# Single changes to a minibinder against a Brucella GGDEF domain-containing protein

Target, a GGDEF domain-containing protein from Brucella: MLAIDRDGIKTVNARYGHAMGDAILEATARRLTAITGDGDLVARMGGDEFLIAHCGDQQSGIRLAGAIVAAMRQPILAGGIASDVGVSIGGIWSQQKSALEELLADADALLYQVKGEGKDGLRFSAYGKR

Starting design, an 89-residue minibinder: MSKIERHVAKMRKEFPEKLDITLKSDTGKGVEIEFRLKKSQIHKGFTPALTNSIVAHAAEIHEDLNMAEISIRRDPKNPNIINVKFKRP

Co-folded model of the target and the binder:
């Protein structure tokens, strides 16, 4: 489970207007869909937040989160303006089925840690090893 | 050589012209590794390819040492640094 937040959307909206922020979020969604596989579920949870349900081991989850961070550092061209805002990711892996609410809460807590530490990165943990 | 030192040595051999790699700490609580762009690479920055390579090595370390948590993040004060931190179980 990956909880993902696009860095700096509020700043983009303030400087260039909400239409530019929306364009960046749509491009973000397209990049997430291109990076993820057919077995992955991508959901937009609100304005600047996304969730990904990825089936795999811990290494594949870390690699997916890293690929997203790497891809989001590439500029997005919208309205002739290049934007290179980053992304913050909290990831949680569980070997066994766990309550979805607990996994989401843990992924969200890891996401908030990344944002509090300066954004533009990931934290990834195994459920029950924290 | 410890497992961490072997991984660091392998990465130094893979990125001799791109990165200065420093093992900042290795304790019973965790491991911290600094990936600093060499001066010749600062104009390029951390490309997707280089970032994905760093992440791949970090994921291998995480698995090889059975780490509880991993953090991979650009240093907030220096965009030419990626910090990788591991927590031990």
């Amino acid at each position: 489970m990956l909880a993902i937040d696009r860095d700096g959307i509020k700043t983009v909206n303030a400087r260039y207007g909400h239409a530019m922020g929306d364009a960046i979020l749509e491009a973000t969604a397209r990049r997430l869909t291109a990076i993820t596989g057919d077995g992955d579920l991508v959901a937009r949870m609100g304005g600047d937040e996304f969730l990904i349900a990825h089936c795999g081991d811990q290494q594949s989850g870390i690699r997916l989160a890293g690929a997203i961070v790497a891809a989001m550092r590439q500029p997005i061209l919208a309205g002739g303006i290049a934007s290179d805002v980053g992304v913050s990711i909290g990831g949680i892996w569980s070997q066994q089925k766990s309550a979805l609410e607990e996994l989401l809460a843990d992924a969200d807590a890891l996401l908030y840690q990344v944002k509090g530490e300066g954004k533009d990165g990931l934290r990834f943990s195994a459920y029950g090893k924290r | 050589m410890s497992k961490i030192e072997r991984h660091v040595a392998k990465m130094r051999k893979e990125f001799p012209e791109k990165l200065d790699i420093t093992l900042k700490s290795d304790t019973g609580k965790g491991v911290e590794i600094e990936f600093r762009l060499k001066k010749s690479q600062i104009h390029k920055g951390f490309t997707p390819a280089l970032t994905n390579s760093i992440v791949a090595h970090a994921a291998e370390i995480h698995e090889d040492l059975n780490m509880a948590e991993i953090s991979i993040r650009r240093d907030p004060k220096n965009p030419n640094i990626i910090n990788v931190k591991f927590k031990r179980p």

The site on the target comprised a helical face running from Q58 to R73 and, beside it, the strand from G121 to A126, with the helix and loop that precede that strand. The binder laid its third helix against the helical face and paired its third strand with the target's strand through backbone hydrogen bonds. Every structure and outcome described here came from computation, not from experiment. Each trial made one change to the best design so far, called the template.

## Trial 1: R74→E

R74, in the binder's third strand, formed a salt bridge and a backbone hydrogen bond with target D120, while lying near the like-charged target R73. Introducing R74→E was predicted to weaken binding greatly, and the starting design remained the template.

The glutamate formed a salt bridge with target R73, but lost both bonds to D120 and placed a negative charge beside it. Pairing with D120 apparently mattered more than relieving the repulsion between the arginines.

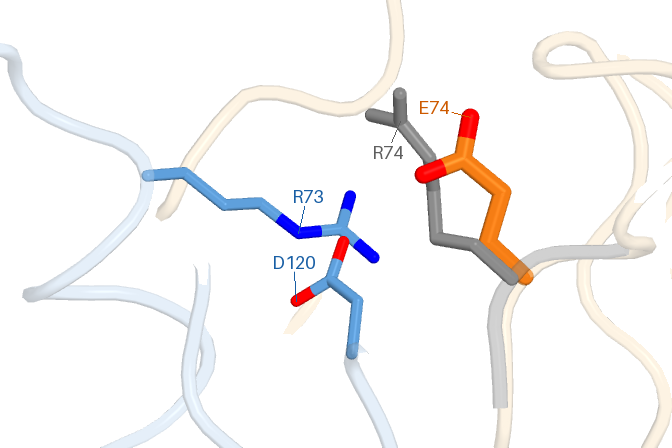
R74→E beside target R73 and D120, with the old side chain in gray, the new one in orange and target residues in blue. Dashes in these pictures mark polar contacts in a single prediction; only those that persist from model to model count as bonds in the text.

## Trial 2: E69→Q

E69, on the same binder strand, made a salt bridge with target R123 and rested against S125. E69→Q was a predicted loss for binding and was discarded.

Glutamine hydrogen-bonded to R123 and lay against it, but could not form the ion pair. Since the two side chains are nearly the same size, the missing charge was the likely cause.

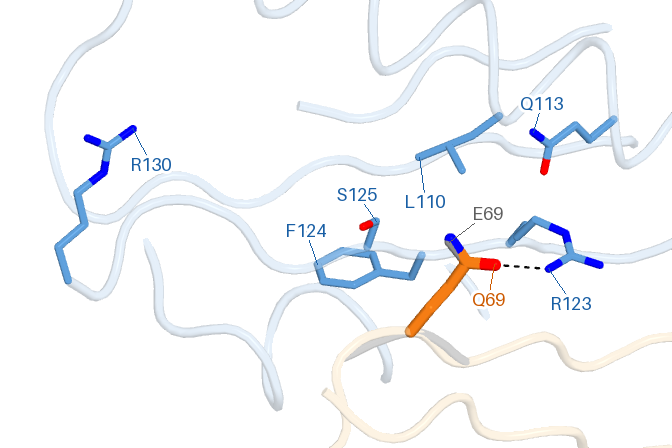
E69→Q with the surrounding target residues, including R123, F124 and S125.

## Trial 3: R74→P

This change returned to the binder arginine that held target D120 through both side chain and backbone. Grafting R74→P onto the template loosened its modelled grip, and the arginine stayed.

Proline touched D120 but made neither bond, as suits a residue with no charge and no backbone NH. The penalty was smaller than with glutamate, perhaps because proline removed the attraction to D120 without bringing in a negative charge.

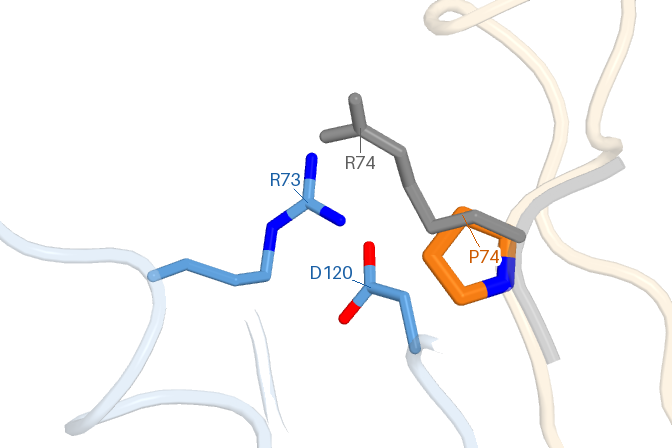
R74→P next to target R73 and D120.

## Trial 4: R73→Q

Binder R73, also in the third strand, formed a salt bridge with target E117, hydrogen-bonded to its backbone, and lay against E117 and G121. In the prediction, R73→Q was an improvement, and the variant became the template.

Glutamine gave up the salt bridge but hydrogen-bonded to the backbone of target V114 and K119, nestling against E117, K119 and G121. Its amide probably fitted the exposed backbone at this helix end better than the longer arginine had. Elsewhere, binder P48, A59 and E69 gained contacts with target A70, R63 and R123 respectively, while binder V55 lost target I62 and binder A68 lost its backbone bond to A126.

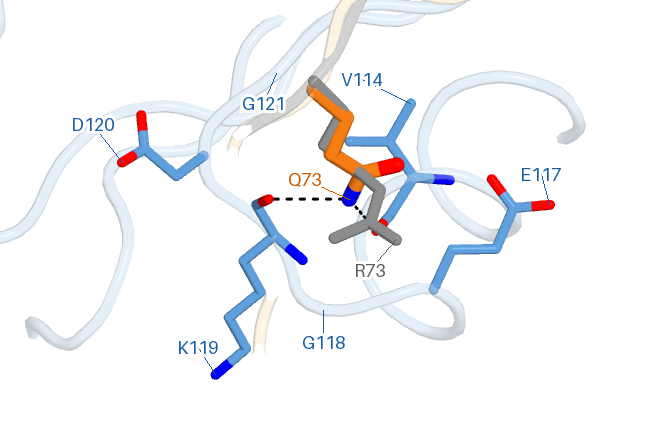
R73→Q among target V114, E117, K119 and G121.

## Trial 5: D20→I

D20 lay in the binder's first strand and had no lasting contact with the target. Predicted binding of the D20→I variant was essentially unchanged, so the template was kept.

Isoleucine did not engage the target either. Although β-branched residues generally suit strands, any such benefit was not apparent at the interface.

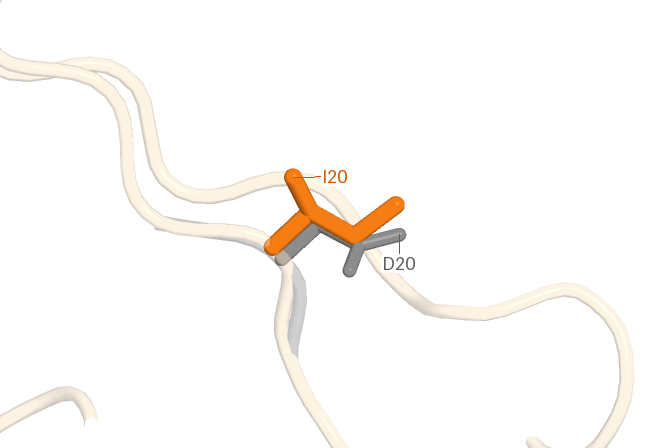
D20→I, with no target residue near enough to be drawn.

## Trial 6: G28→P

G28 occupied a binder loop, likewise without persistent target contact. With G28→P introduced, binding was expected to stay about the same, and the change was not retained.

Proline made no contact of its own. It restricts the backbone far more than glycine does, but this loop seemed to have little bearing on the site.

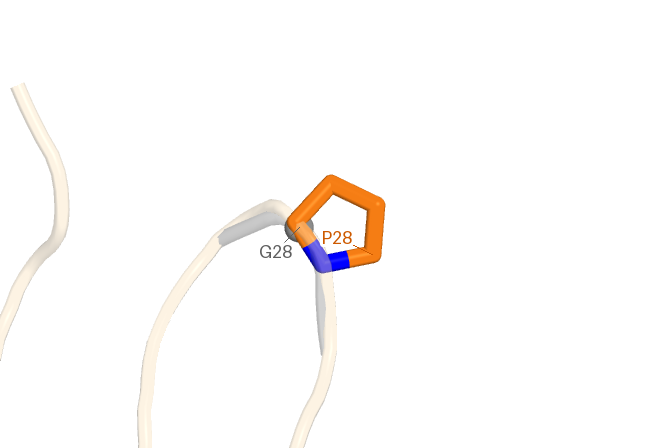
G28→P, with no target residue within drawing distance.

## Trial 7: E60→S

E60, on the binder's third helix, formed a salt bridge with target R63. E60→S was computed to be neutral for binding and was not carried forward.

Serine lost the bridge and only grazed target Q59, although binder A59 and E63 each gained a contact with that glutamine. Either the ion pair contributed little, as is common for exposed ones, or these small adjustments offset its loss.

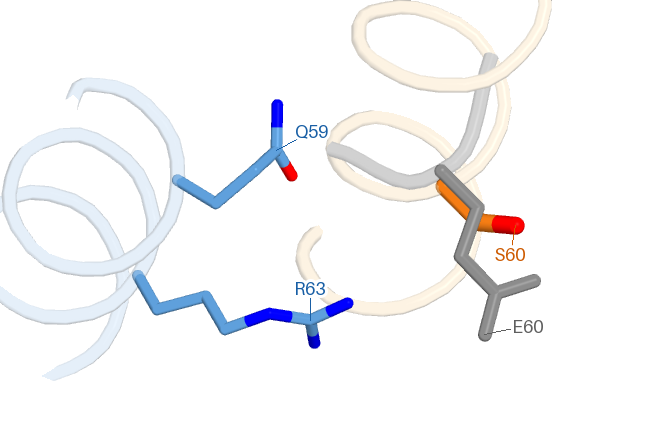
E60→S near target Q59 and R63.

## Trial 8: A59→E

Binder A59, on the same helix, sat against target Q59, I62 and R63. Grafting A59→E onto the template left its predicted grip much as it was, and alanine was kept.

Glutamate preserved all three contacts and added a salt bridge with R63. The position evidently had room for a longer side chain, but the new attraction may have only repaid the cost of partly stripping water from a charge.

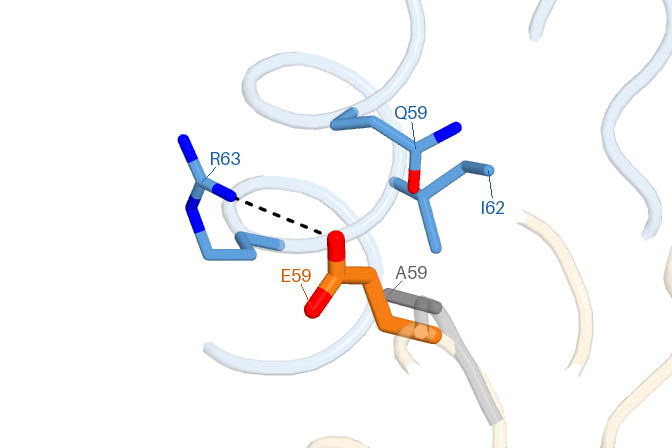
A59→E against target Q59, I62 and R63.

## Trial 9: I72→L

Binder I72 paired with target L122 through the backbone and also packed against it. I72→L amounted to a neutral change in the model, and the template stood.

Leucine reproduced both interactions. A hydrophobic side chain of this size seemed sufficient, wherever its branch lay.

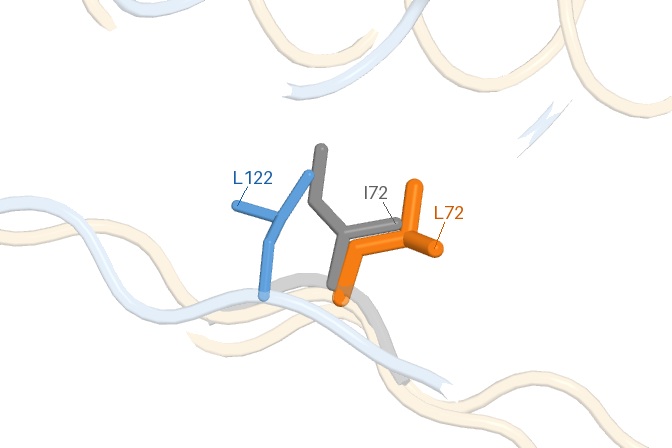
I72→L beside target L122.

## Trial 10: R74→E

The charge reversal was now made on the template carrying Q73, in which binder R74 lay against target D120 and still made both bonds to it. Modelled binding of the R74→E variant was severely impaired, and it was discarded.

Glutamate again formed a salt bridge with target R73 and lost the hold on D120. The same result in both backgrounds strengthened the inference that D120 was the more valuable partner.

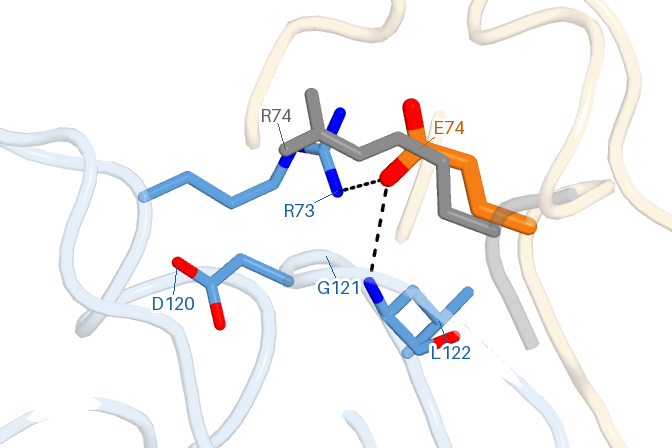
R74→E with target R73, D120, G121 and L122.

## Trial 11: E69→I

In this template, binder E69 lay across target R123 and S125 and kept its salt bridge with R123. Introducing E69→I was predicted to weaken binding sharply, and the change was dropped.

The variant could not be placed reliably on the target, so no new contacts could be described. Isoleucine offers neither a charge nor a side-chain hydrogen bond to R123, which plausibly explains a larger penalty than glutamine incurred.

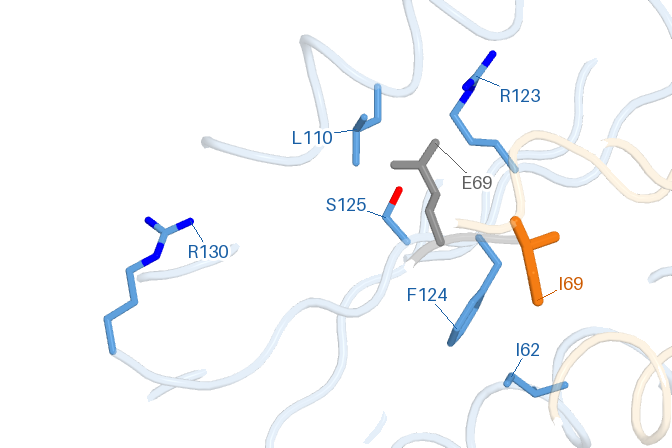
E69→I with nearby target residues, including L110, R123, F124 and S125.

## Trial 12: E60→Y

Here an aromatic residue replaced the binder glutamate that paired with target R63. E60→Y was predicted to be neutral for binding, leaving the template in place.

Tyrosine, like serine, lost the bridge and merely brushed target Q59. That both a small and a bulky replacement were tolerated suggested an open position whose charge was dispensable.

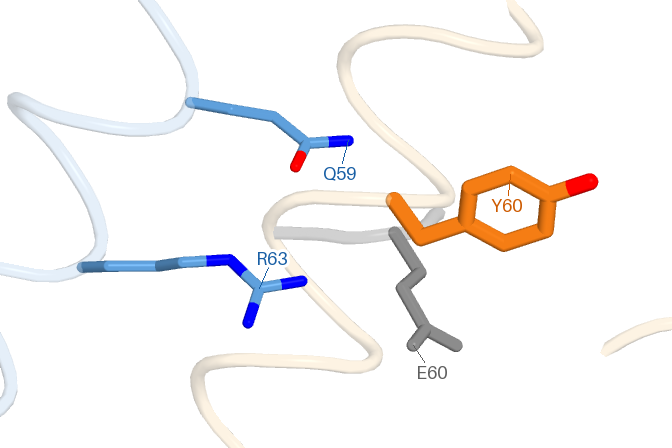
E60→Y near target Q59 and R63.

## Trial 13: N66→S

N66, in the loop between the binder's third helix and third strand, had hydrogen-bonded to target K129 in the starting design but scarcely reached it in the template. Grafting on N66→S made no real difference to the computed grip, and asparagine was kept.

Serine had no consistent contact with the target. There had probably been little left to lose.

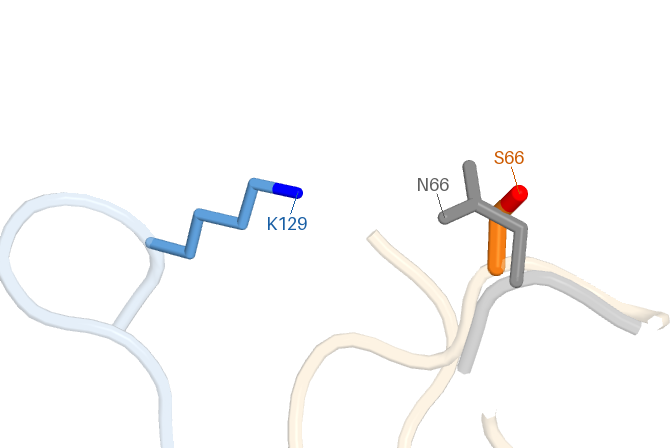
N66→S near target K129.

## Trial 14: Q73→N

Binder Q73 hydrogen-bonded to the backbone of target V114 and K119 and fitted against E117, K119 and G121. Q73→N was a predicted setback, so glutamine remained.

Asparagine lost both hydrogen bonds and made only glancing contacts with V114, E117 and K119 through L122. It carries the same amide on a chain one methylene shorter, so reach was the likely problem. Together with the arginine result, this pointed to a need for an amide at a particular distance from the strand.

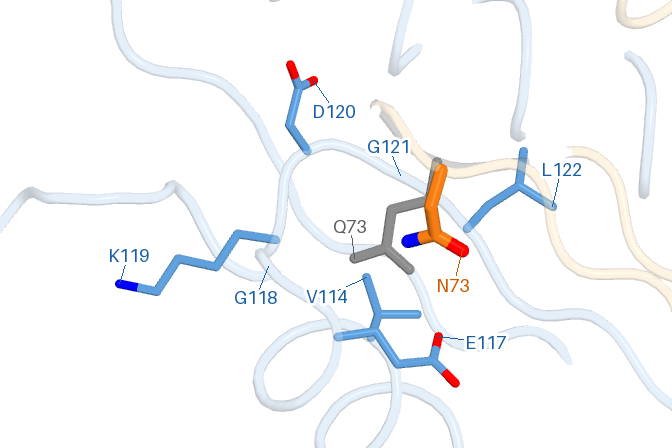
Q73→N among target V114 and E117 through L122.

## Trial 15: E69→Q

The amide substitution was repeated on the template carrying Q73, where binder E69 formed its salt bridge with target R123 and touched S125. Predicted binding of the E69→Q variant was impaired, and it was not kept.

Glutamine maintained contact with both residues and hydrogen-bonded to R123. With the packing preserved, loss of the negative charge was again the simplest explanation.

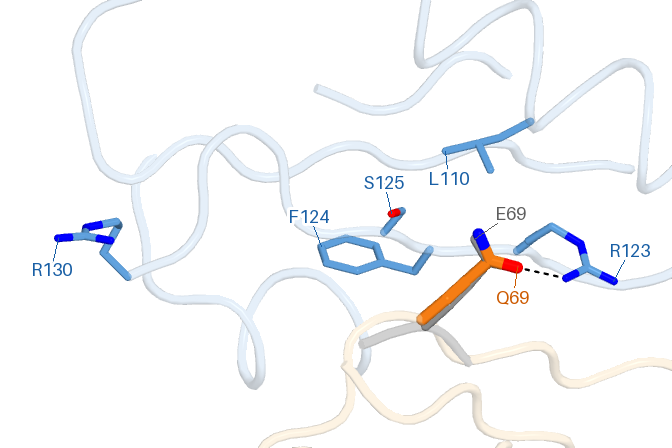
E69→Q facing target R123, F124 and S125.

## Trial 16: N52→I

N52, on the binder's third helix, lightly touched target G66, A67 and A70. With N52→I introduced, binding was expected to weaken, and the template was retained.

Isoleucine settled against A70, while elsewhere binder V55 regained target I62 and binder A59 lost target R63. These contacts did not explain the decline, although a β-branched side chain may have fitted poorly between the two helices.

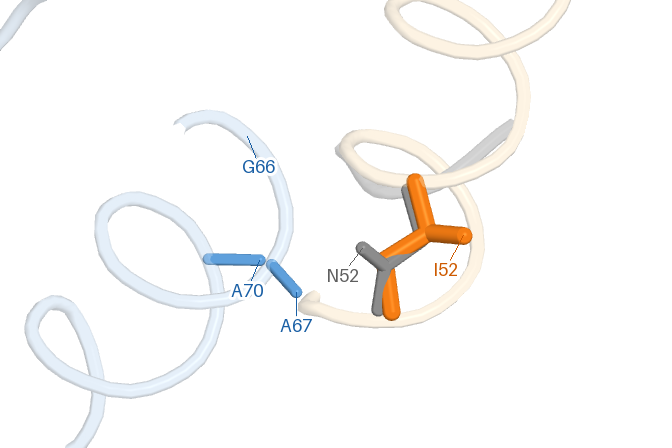
N52→I opposite target G66, A67 and A70.

## Trial 17: H62→Y

H62, further along the same binder helix, rested on target Q58 and I62. H62→Y was a predicted gain for binding, and the variant became the template.

Tyrosine kept both contacts and added a hydrogen bond to Q58. Binder V55 also regained target I62, while binder P48 and A59 lost target A70 and R63. The larger ring probably covered the hydrophobic I62 well while presenting a polar group to Q58.

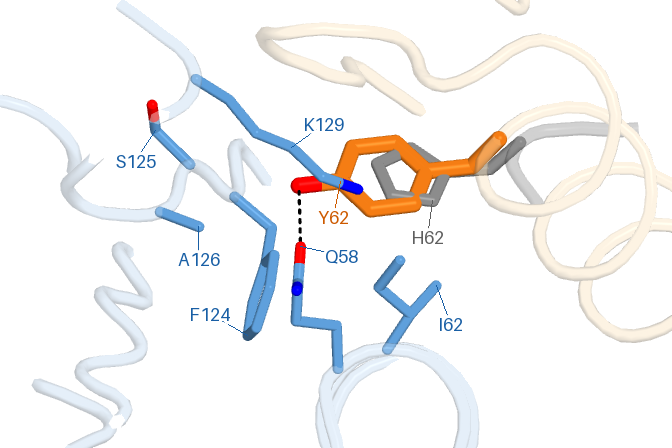
H62→Y with target Q58, I62, F124 and neighbouring residues.

## The final design

The best design carried R73→Q + H62→Y. Its interface was modelled with confidence, and its predicted binding was far better than that of the starting design.

Final sequence: MSKIERHVAKMRKEFPEKLDITLKSDTGKGVEIEFRLKKSQIHKGFTPALTNSIVAHAAEIYEDLNMAEISIQRDPKNPNIINVKFKRP

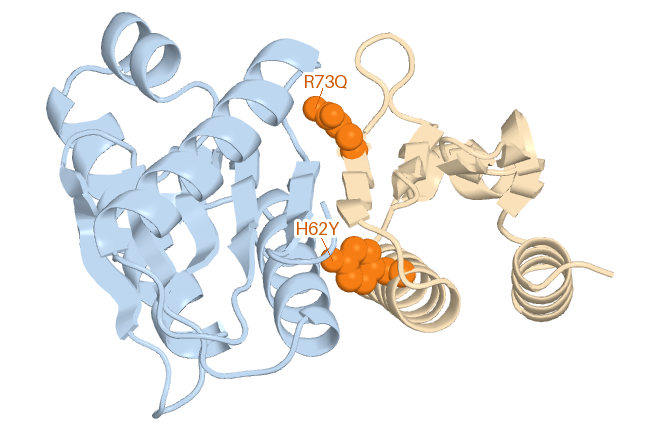
The final complex, with the target in pale blue, the binder in pale orange and the side chains that differ from the start as orange spheres.

## What the predictions favor

The predictions favored a binder that paired with the target's strand and matched the polar groups along it. Binder I70, I72 and R74 supplied backbone hydrogen bonds to target F124, L122 and D120. Position 69 called for a negative charge facing target R123, position 73 for glutamine reaching the backbone of target V114 and K119, and position 74 for arginine pairing with target D120. Position 72 accepted either isoleucine or leucine.

On the binder's helix, tyrosine was preferred to histidine at position 62, against target Q58 and I62. Binder T51, V55 and I70 provided packing against target A70, G66, I62 and F124, although none was varied. The replacements tried at binder positions 20, 28, 59, 60 and 66 mattered little, even when they made or broke a salt bridge with target R63.

The changes to avoid, on these predictions, were removing the charge at binder position 69, especially for a hydrophobic residue, placing glutamate or proline at 74, shortening the amide at 73, and putting isoleucine at 52.